# Designing an antibody against a 4-fold beta flower protein

A phenylalanine ends the target chain, offering a binder both an aromatic ring and backbone atoms for hydrogen bonding. The target is a 4-fold beta flower protein from Sediminibacterium, possibly a single domain of it, and the binder is an antibody Fv.

Target sequence: MHALYNHSGELIAYQYQNALVHPENMQVLGLVLGNCVFDQRARVLGKLFQQKVYNLSGEVLASKADESMPIPDDLDTAGIIQEAWKILVLIKDHSCAWVTAKTSWAPYSLAELIYAF

Starting antibody: VH: EVQLVESGGGLVQPGRSLTLSCGASGFTFSRSGMHWVRQAPGKGLEWVSGISGILGSTGYADSVKGRFIISRDNAKNSLYLHMRSLTAEDTALYYCAKAQLSSSGTSLYIDYWGQGTLVTVSS VL: QSVLTQPPSVSAAPGQKVAISCSGSTSNKDLLGVSWYQQFPGTAPKLLLYDNSKRPSGIPDRFSGSKSGTSATLGITGLQTGDEAVYFCSTWDINLKRFLFGGGTKLTVL

Co-folded model of the target and the binder:
């Protein structure tokens, strides 16, 4: 799985397969499908490509680590897949709008979107 | 200095409506999640409703969903709670609450509370 | 559904220490970012601890917090009569998208 970081380099999530999970308890907080990033309610938050998550204005929300992290031996991967499925069934269209990538960070991070409401 | 000042409470009859207001200052209101938390006399704290700063998303406790509407006016730094179909179970002190994100942004807590405005629903 | 459980009351003499527990009762998931609020009679709650153990400015270090799995603990040492209050634990439930509060623990200092 891959770590996601905010502007300050703080860990905000892991990506396990298509699922975005909380780094402490591995709760599913969103999905990545067709390069689109969705929250738990299947709202489109942005676009993931070239190891960065961009909002719809092209500003950076998160950076994704190139290196994969070891999966903990006690990780409930079946539970993650089951929770991810609950979000997946809400998604009707996983194409997302064109985004012209910027180098600037948004004044908020991906964490602010997926952990709050 | 952060300040939250609630107003609009009072005595109302069951079935009536009431709108609570919270005037905010001392922080970037438009980026902060704002919440209403109530406390019935002699009871604990109950989360009522919240509205996010970034997306403007709203949430409601099951006990008020469909009856209460939270809103905000970022130009006036004001938070509102429109309450309809009030019952005796809505009698409480209503607090305006400012949410704060942890440093990583992965969790929330309430860093400031208003003084509360009392709503009494009685025949 | 997710709830936070606290003992309804605790008591101890001045100068002693107490621990107030807070546990998740329905999710079996770890608590994330527990906060604690102190409420004196007739006043609004005040933030006491956040992010499990961090103290805002002005809170003395005799107030401490810890979290382990589904449980959190508020510790108070060197008890003073001015500590007599109700203490609430809270967490933001990232699934339900709401704040959860414990029922509150009334601390009596005898």
């Amino acid at each position: 799985m891959h770590a996601l970081y905010n502007h300050s380099g703080e860990l905000i999530a892991y990506q396990y397969q298509n699922a975005l999970v909380h780094p402490e308890n591995m709760q599913v907080l969103g999905l990545v499908l067709g390069n689109c990033v969705f929250d738990q309610r299947a709202r489109v938050l942005g676009k993931l490509f070239q190891q960065k998550v961009y909002n719809l204005s092209g500003e950076v929300l998160a950076s994704k680590a190139d290196e994969s992290m070891p999966i903990p031996d006690d990780l409930d991967t079946a539970g993650i897949i089951q929770e991810a499925w609950k979000i997946l069934v809400l998604i009707k269209d996983h194409s997302c709008a064109w985004v012209t990538a910027k180098t600037s960070w948004a004044p908020y991070s991906l964490a602010e979107l997926i952990y709050a409401f | 200095e952060v300040q939250l000042v609630e107003s609009g409470g009072g005595l109302v009859q069951p079935g009536r409506s009431l709108t609570l207001s919270c005037g905010a200052s001392g922080f970037t209101f438009s980026r902060s999640g704002m919440h209403w938390v109530r406390q019935a006399p002699g009871k604990g704290l109950e989360w009522v409703s919240g509205i996010s700063g970034i997306l403007g998303s709203t949430g409601y406790a099951d006990s008020v969903k469909g009856r209460f509407i939270i809103s905000r006016d970022n130009a006036k730094n004001s938070l509102y709670l429109h309450m309809r179909s009030l019952t005796a179970e809505d009698t409480a002190l209503y607090y305006c609450a400012k949410a704060q994100l942890s440093s990583s942004g992965t969790s929330l807590y309430i860093d400031y509370w208003g003084q509360g405005t009392l709503v009494t629903v009685s025949s | 559904q997710s709830v936070l459980t606290q003992p309804p009351s605790v008591s101890a003499a001045p100068g002693q220490k107490v621990a107030i527990s807070c546990s998740g009762s329905t999710s079996n998931k770890d608590l994330l970012g527990v906060s604690w609020y102190q409420q004196f009679p007739g006043t609004a709650p005040k933030l006491l601890l956040y992010d499990n153990s961090k103290r805002p400015s002005g809170i003395p270090d005799r107030f401490s917090g810890s979290k382990s799995g589904t449980s959190a603990t508020l510790g108070i040492t060197g008890l003073q009569t001015g500590d007599e209050a109700v203490y609430f634990c809270s967490t933001w439930d990232i699934n339900l998208k709401r704040f959860l509060f414990g029922g509150g623990t009334k601390l009596t200092v005898l």

All structures here are models, and every effect on binding comes from a computed score rather than an experiment.

Numbering runs sequentially along each chain. Antibody residues are marked heavy or light, and all others belong to the target. Each variant is compared with the parent sequence, meaning the best design so far.

## 1. Light L32Y and I94Q

Together, light L32Y and I94Q are computed to be neutral, so the parent sequence stays. In CDR-L3, light Gln94 keeps Leu29 but trades packing on His22, Gln27 and Tyr115 for hydrogen bonds to Gln40 and the Ile114 backbone. In CDR-L1, light Tyr32 loses touch with Glu24. Polar gains may roughly offset lost packing.

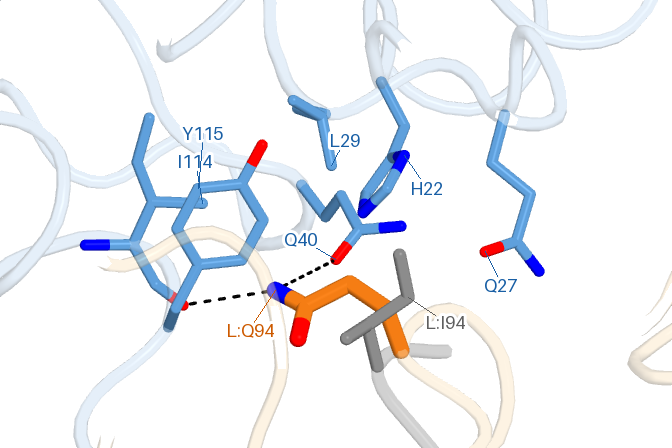
Light I94Q among target His22, Gln27, Leu29, Gln40, Ile114 and Tyr115, with the old side chain gray, the new one orange and the target blue. Only one of the repeated predictions is pictured each time, with dashes for its possible hydrogen bonds; the text follows the consensus of the predictions, so the two can differ.

## 2. Heavy G50R and S57K, light I94T

Combining heavy G50R and S57K with light I94T is expected to hurt badly. No reliable complex emerges. In the parent's CDR-H2, heavy Gly50 grazes Phe117 and heavy Ser57 hydrogen-bonds to Arg43. Long cationic replacements could crowd the ring and repel the arginine, while threonine offers less nonpolar surface than light Ile94. Their effects cannot be separated.

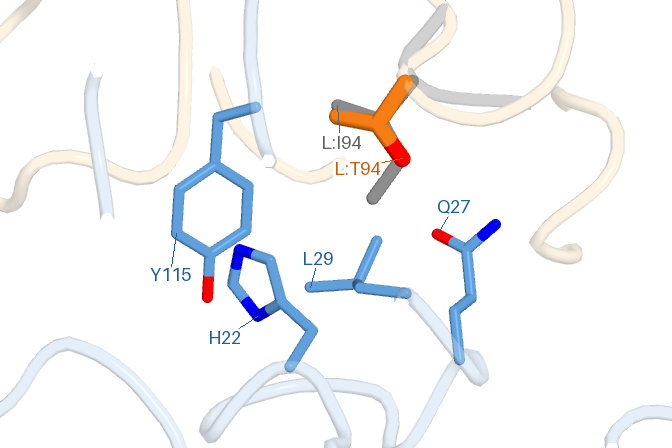
Light I94T overlaid on the parent's pose, near target His22, Gln27, Leu29 and Tyr115.

## 3. Light N95R and K97M

The CDR-L3 pair light N95R and K97M is superior by the score and enters the parent sequence. Light Asn95 hydrogen-bonds to Gln27 and Gln40, which arginine only brushes. Light Met97 gives up lysine's bonds to Gln40 and the Ile114 backbone, keeps Phe117 and adds packing on Arg41. An uncharged chain plausibly suits a spot between a ring and an arginine, though neither mutation is tested alone.

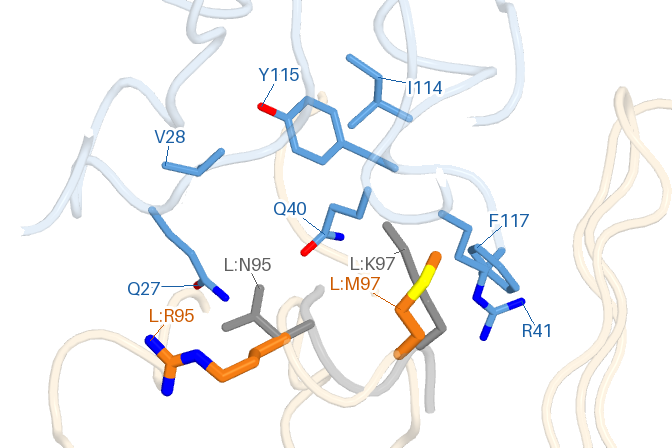
Light K97M and N95R with target Gln27, Gln40, Arg41, Ile114 and Phe117.

## 4. Heavy I51P

Heavy I51P is computed to be strongly unfavorable. The original isoleucine hardly reaches Phe117, yet the variant yields no trustworthy binding pose. Proline removes a backbone hydrogen-bond donor and restricts the chain, so it may distort the base of CDR-H2.

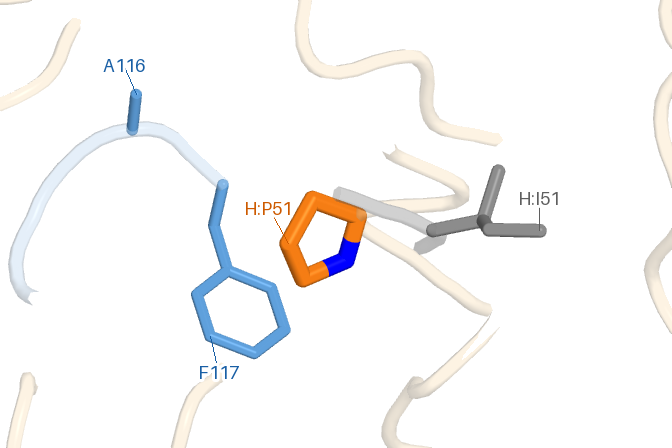
Heavy I51P superimposed on the parent's pose, beside target Ala116 and Phe117.

## 5. Heavy A99Y and light L32Y

With heavy A99Y and light L32Y, the design is inferior by the score. Heavy Tyr99 in CDR-H3 gains packing on Ala116, while light Tyr32 keeps His22 and Glu24 but loses Asn25. Elsewhere, heavy Arg31 loses its salt bridge to Glu112, and heavy His35 its bond to the Phe117 backbone. The added bulk may displace these neighbors.

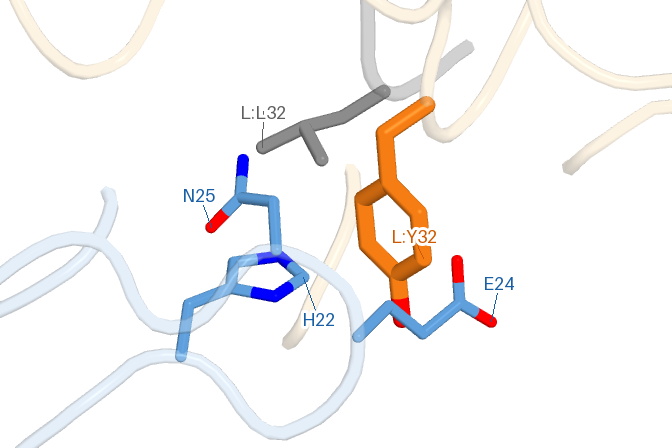
Light L32Y next to target His22, Glu24 and Asn25.

## 6. Light W92M

Light W92M, in CDR-L3, is expected to hurt. Both side chains pack on Phe117, but the variant loses the contacts of heavy Ser57 with Phe117 and heavy Leu101 with Ala116, despite small gains elsewhere. A broad, rigid indole probably supports the target's tail better than flexible methionine does.

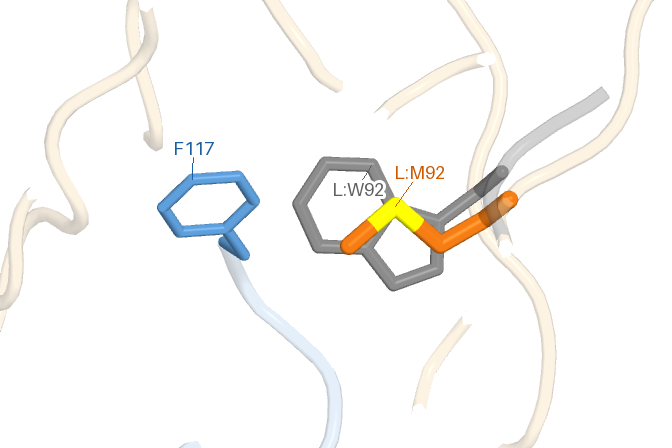
Light W92M against target Phe117.

## 7. Heavy A99G

The score is essentially unchanged by heavy A99G, and alanine is retained. Either residue makes only glancing contact with Phe117, so the methyl group seems to contribute little in this parent.

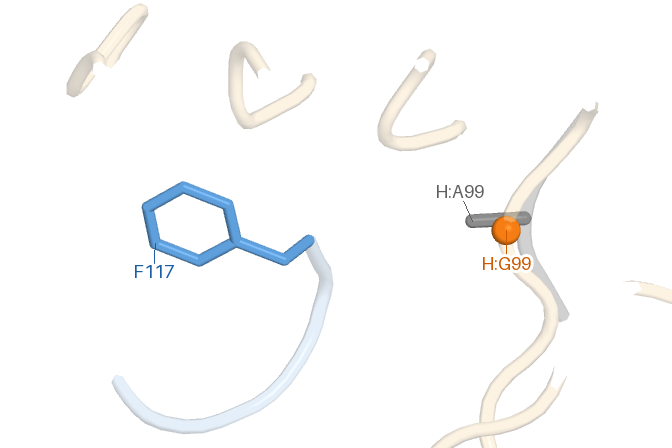
Heavy A99G near target Phe117.

## 8. Heavy L101N and light K29R

Pairing heavy L101N with light K29R is computed to be very unfavorable. Heavy Leu101 in CDR-H3 lies across Glu112, Tyr115 and Ala116, whereas asparagine keeps only Ala116. Light Arg29 in CDR-L1 merely skims Asn25. Lost nonpolar coverage of the target's last helix is a likely cause, though the light mutation may share the blame.

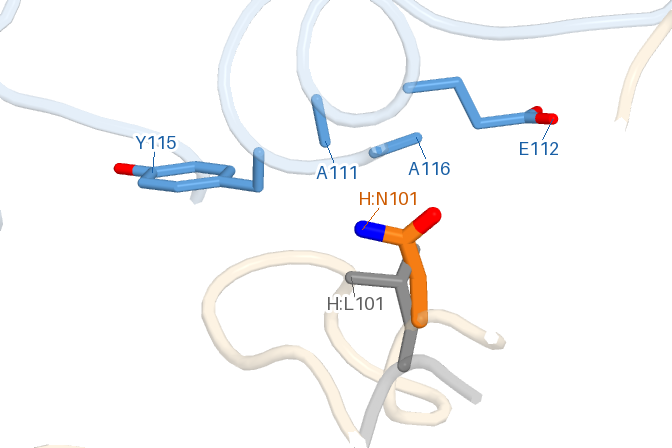
Heavy L101N with target Ala111, Glu112, Tyr115 and Ala116.

## 9. Heavy S103E, light D30G and I94L

Heavy S103E with light D30G and I94L is expected neither to help nor to hurt, and the set is dropped. Heavy position 103 stays marginal to Glu10, as does light position 30 to Asn25. Light Leu94 retains His22 and a backbone bond to Gln40 while exchanging Leu29 for Tyr115, consistent with one aliphatic residue standing in for another.

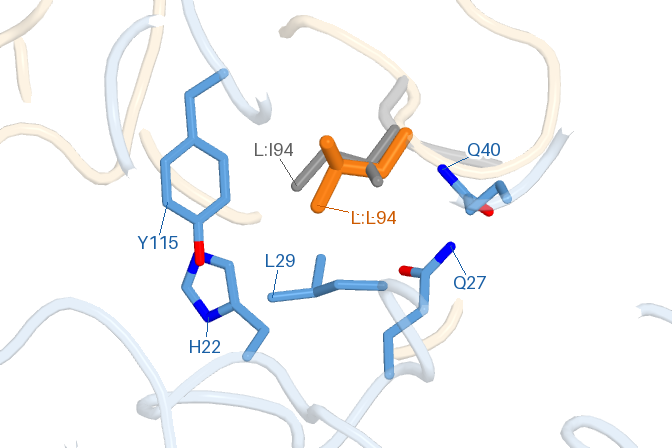
Light I94L among target His22, Gln27, Leu29, Gln40 and Tyr115.

## 10. Heavy I54V, light I94K and R95K

A variant carrying heavy I54V with light I94K and R95K is far inferior by the score. Its placement on the target is too uncertain to read. Valine may reach Tyr108 and Leu113 less well than heavy Ile54 does, and light Lys94 would bring charge toward His22 and Leu29. Light Arg95 has little contact to lose, but no single cause is established.

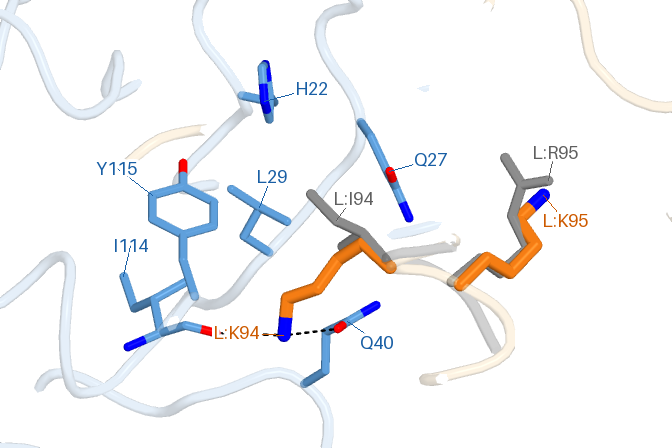
Light I94K and R95K near target His22, Gln27, Leu29, Gln40 and Tyr115.

## 11. Heavy S57P

On its own, heavy S57P is expected to hurt considerably. Proline still packs on Phe117 and touches Arg43, but serine's hydrogen bond to that arginine disappears. Both the missing hydroxyl and a constrained CDR-H2 backbone could matter.

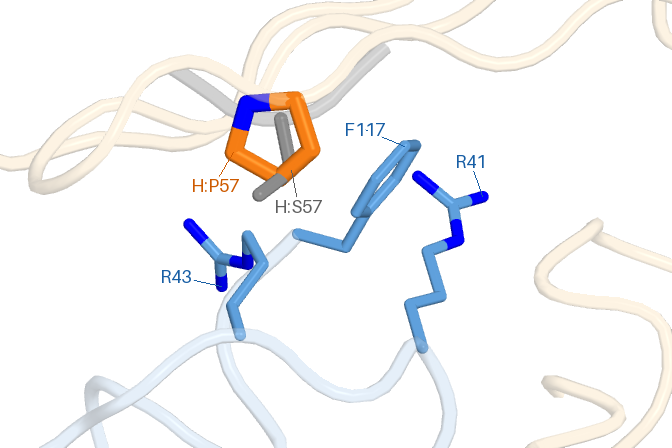
Heavy S57P beside target Arg41, Arg43 and Phe117.

## 12. Heavy S57T and T58N, light D30N

Heavy S57T and T58N with light D30N are computed to be favorable, and all three join the parent sequence. Heavy Thr57 preserves the hydrogen bond to Arg43, heavy Asn58 keeps a backbone bond to Arg41, and light Asn30 has no lasting contact. Heavy Gly53 gains a backbone-to-backbone bond with Phe117 as heavy His35 lets go. The benefit may come from this rearrangement around the tail.

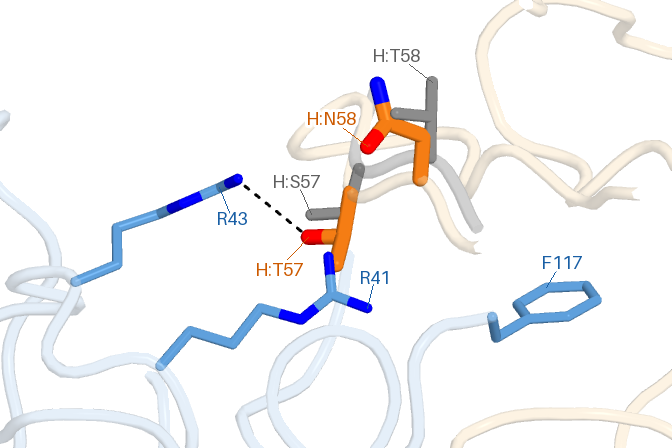
Heavy S57T and T58N with target Arg41, Arg43 and Phe117.

## 13. Heavy I54F

Heavy I54F leaves the design markedly inferior by the score. The ring keeps Tyr108 but contacts Glu112 in place of Leu113. The backbone bonds from heavy Gly53 to Phe117 and heavy Asn58 to Arg41 also vanish, suggesting that the larger side chain unseats CDR-H2.

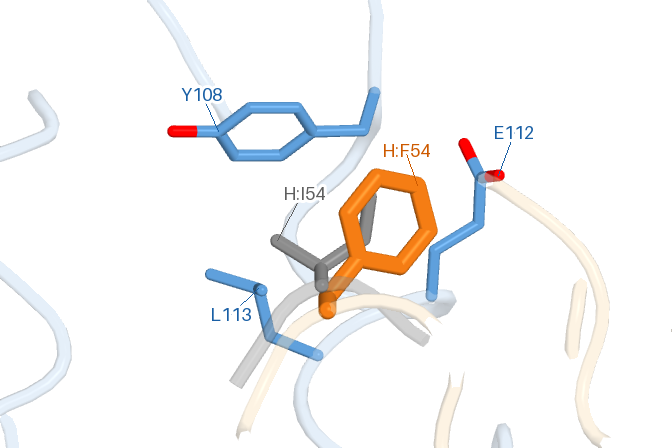
Heavy I54F near target Tyr108, Glu112 and Leu113.

## 14. Heavy L108F

Heavy L108F, in CDR-H3, is computed to be highly unfavorable. Leucine packs on Phe117, whereas the new ring lies on Tyr115 and Ala116. Heavy Gly53, Ala99 and Leu101 lose their contacts with Phe117 while other residues take over. This exchange does not readily explain so large a penalty.

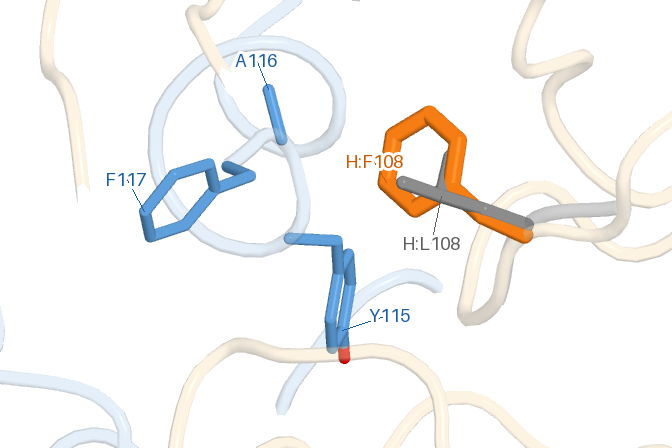
Heavy L108F alongside target Tyr115, Ala116 and Phe117.

## 15. Heavy R31S, light S27Y and K29R

The combination of heavy R31S with light S27Y and K29R is expected to hurt greatly. In CDR-H1, serine forfeits heavy Arg31's salt bridge to Glu112 and bond to the Pro107 backbone. Light Tyr27 finds no steady partner. Light Arg29 adds a bond to the Asn25 backbone, packing on Gln27 and a salt bridge to Glu83. The heavy-chain loss may outweigh these gains, although K29R is not cleared.

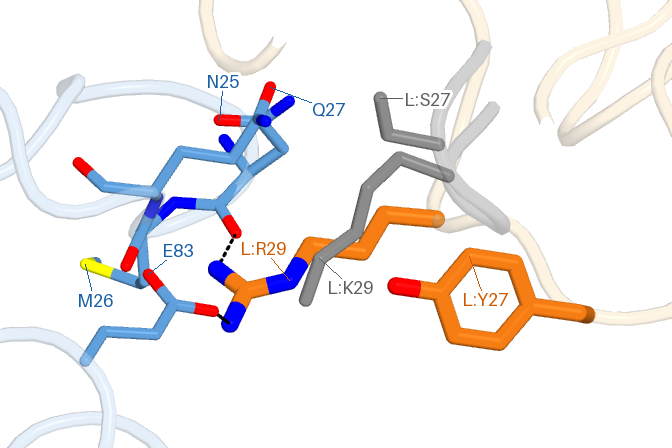
Light K29R and S27Y with target Asn25, Met26, Gln27 and Glu83.

## 16. Heavy L108Y

Heavy L108Y is expected to help and is kept. Replacing leucine's packing on Phe117, tyrosine rests on Ala116 and hydrogen-bonds to the Phe117 backbone. The pose shifts, costing heavy Arg31 its salt bridge and heavy Gly53 its backbone bond. Since phenylalanine fares poorly in the same parent, the hydroxyl probably makes the difference.

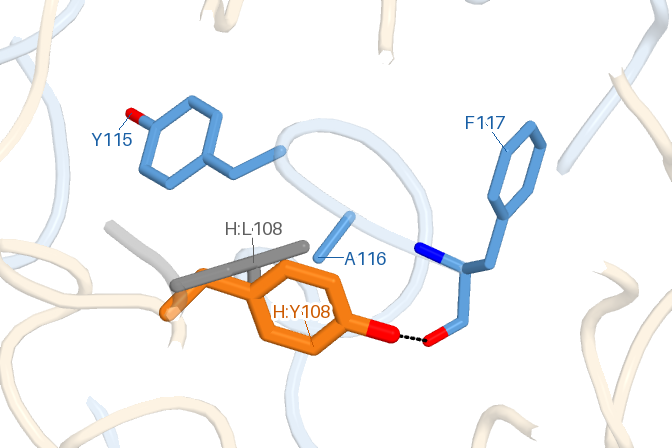
Heavy L108Y alongside target Tyr115, Ala116 and Phe117.

## What the target asks of a binder

The best design carries heavy S57T, T58N and L108Y with light D30N, N95R and K97M. It is far superior to the start by the score, and its interface is modelled with confidence.

Final antibody: VH: EVQLVESGGGLVQPGRSLTLSCGASGFTFSRSGMHWVRQAPGKGLEWVSGISGILGTNGYADSVKGRFIISRDNAKNSLYLHMRSLTAEDTALYYCAKAQLSSSGTSYYIDYWGQGTLVTVSS VL: QSVLTQPPSVSAAPGQKVAISCSGSTSNKNLLGVSWYQQFPGTAPKLLLYDNSKRPSGIPDRFSGSKSGTSATLGITGLQTGDEAVYFCSTWDIRLMRFLFGGGTKLTVL

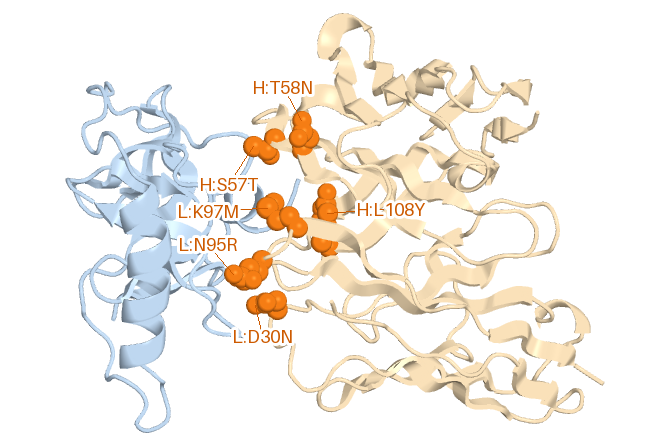
The final complex, with the target pale blue, the antibody pale orange and the changed side chains as orange spheres.

The predictions favor enclosing Ala116 and Phe117, with tryptophan at light 92, a tyrosine at heavy 108 that bonds to the target's backbone, and methionine at light 97, introduced alongside light Arg95. Heavy 57 does well with a small hydroxyl residue, though in the final pose its threonine packs on Phe117 and the heavy Leu55 backbone bonds to Arg43.

Around this core, the models prefer aliphatic residues: heavy Ile54 on Tyr108 and Leu113, and heavy Leu101 on Ala111 and Glu112. Light Ile94 covers His22, Leu29 and Tyr115, with leucine or glutamine tolerated in combination with other mutations. Heavy Arg31, by Pro107, appears worth keeping even without its salt bridge.

The predictions argue against proline at heavy 51 or 57, phenylalanine at heavy 54 or 108, and methionine at light 92. Less certainly, because these mutations come in groups, they discourage bulk at heavy 50 or 99, asparagine at heavy 101, arginine at light 29, and lysine at heavy 57 or light 94.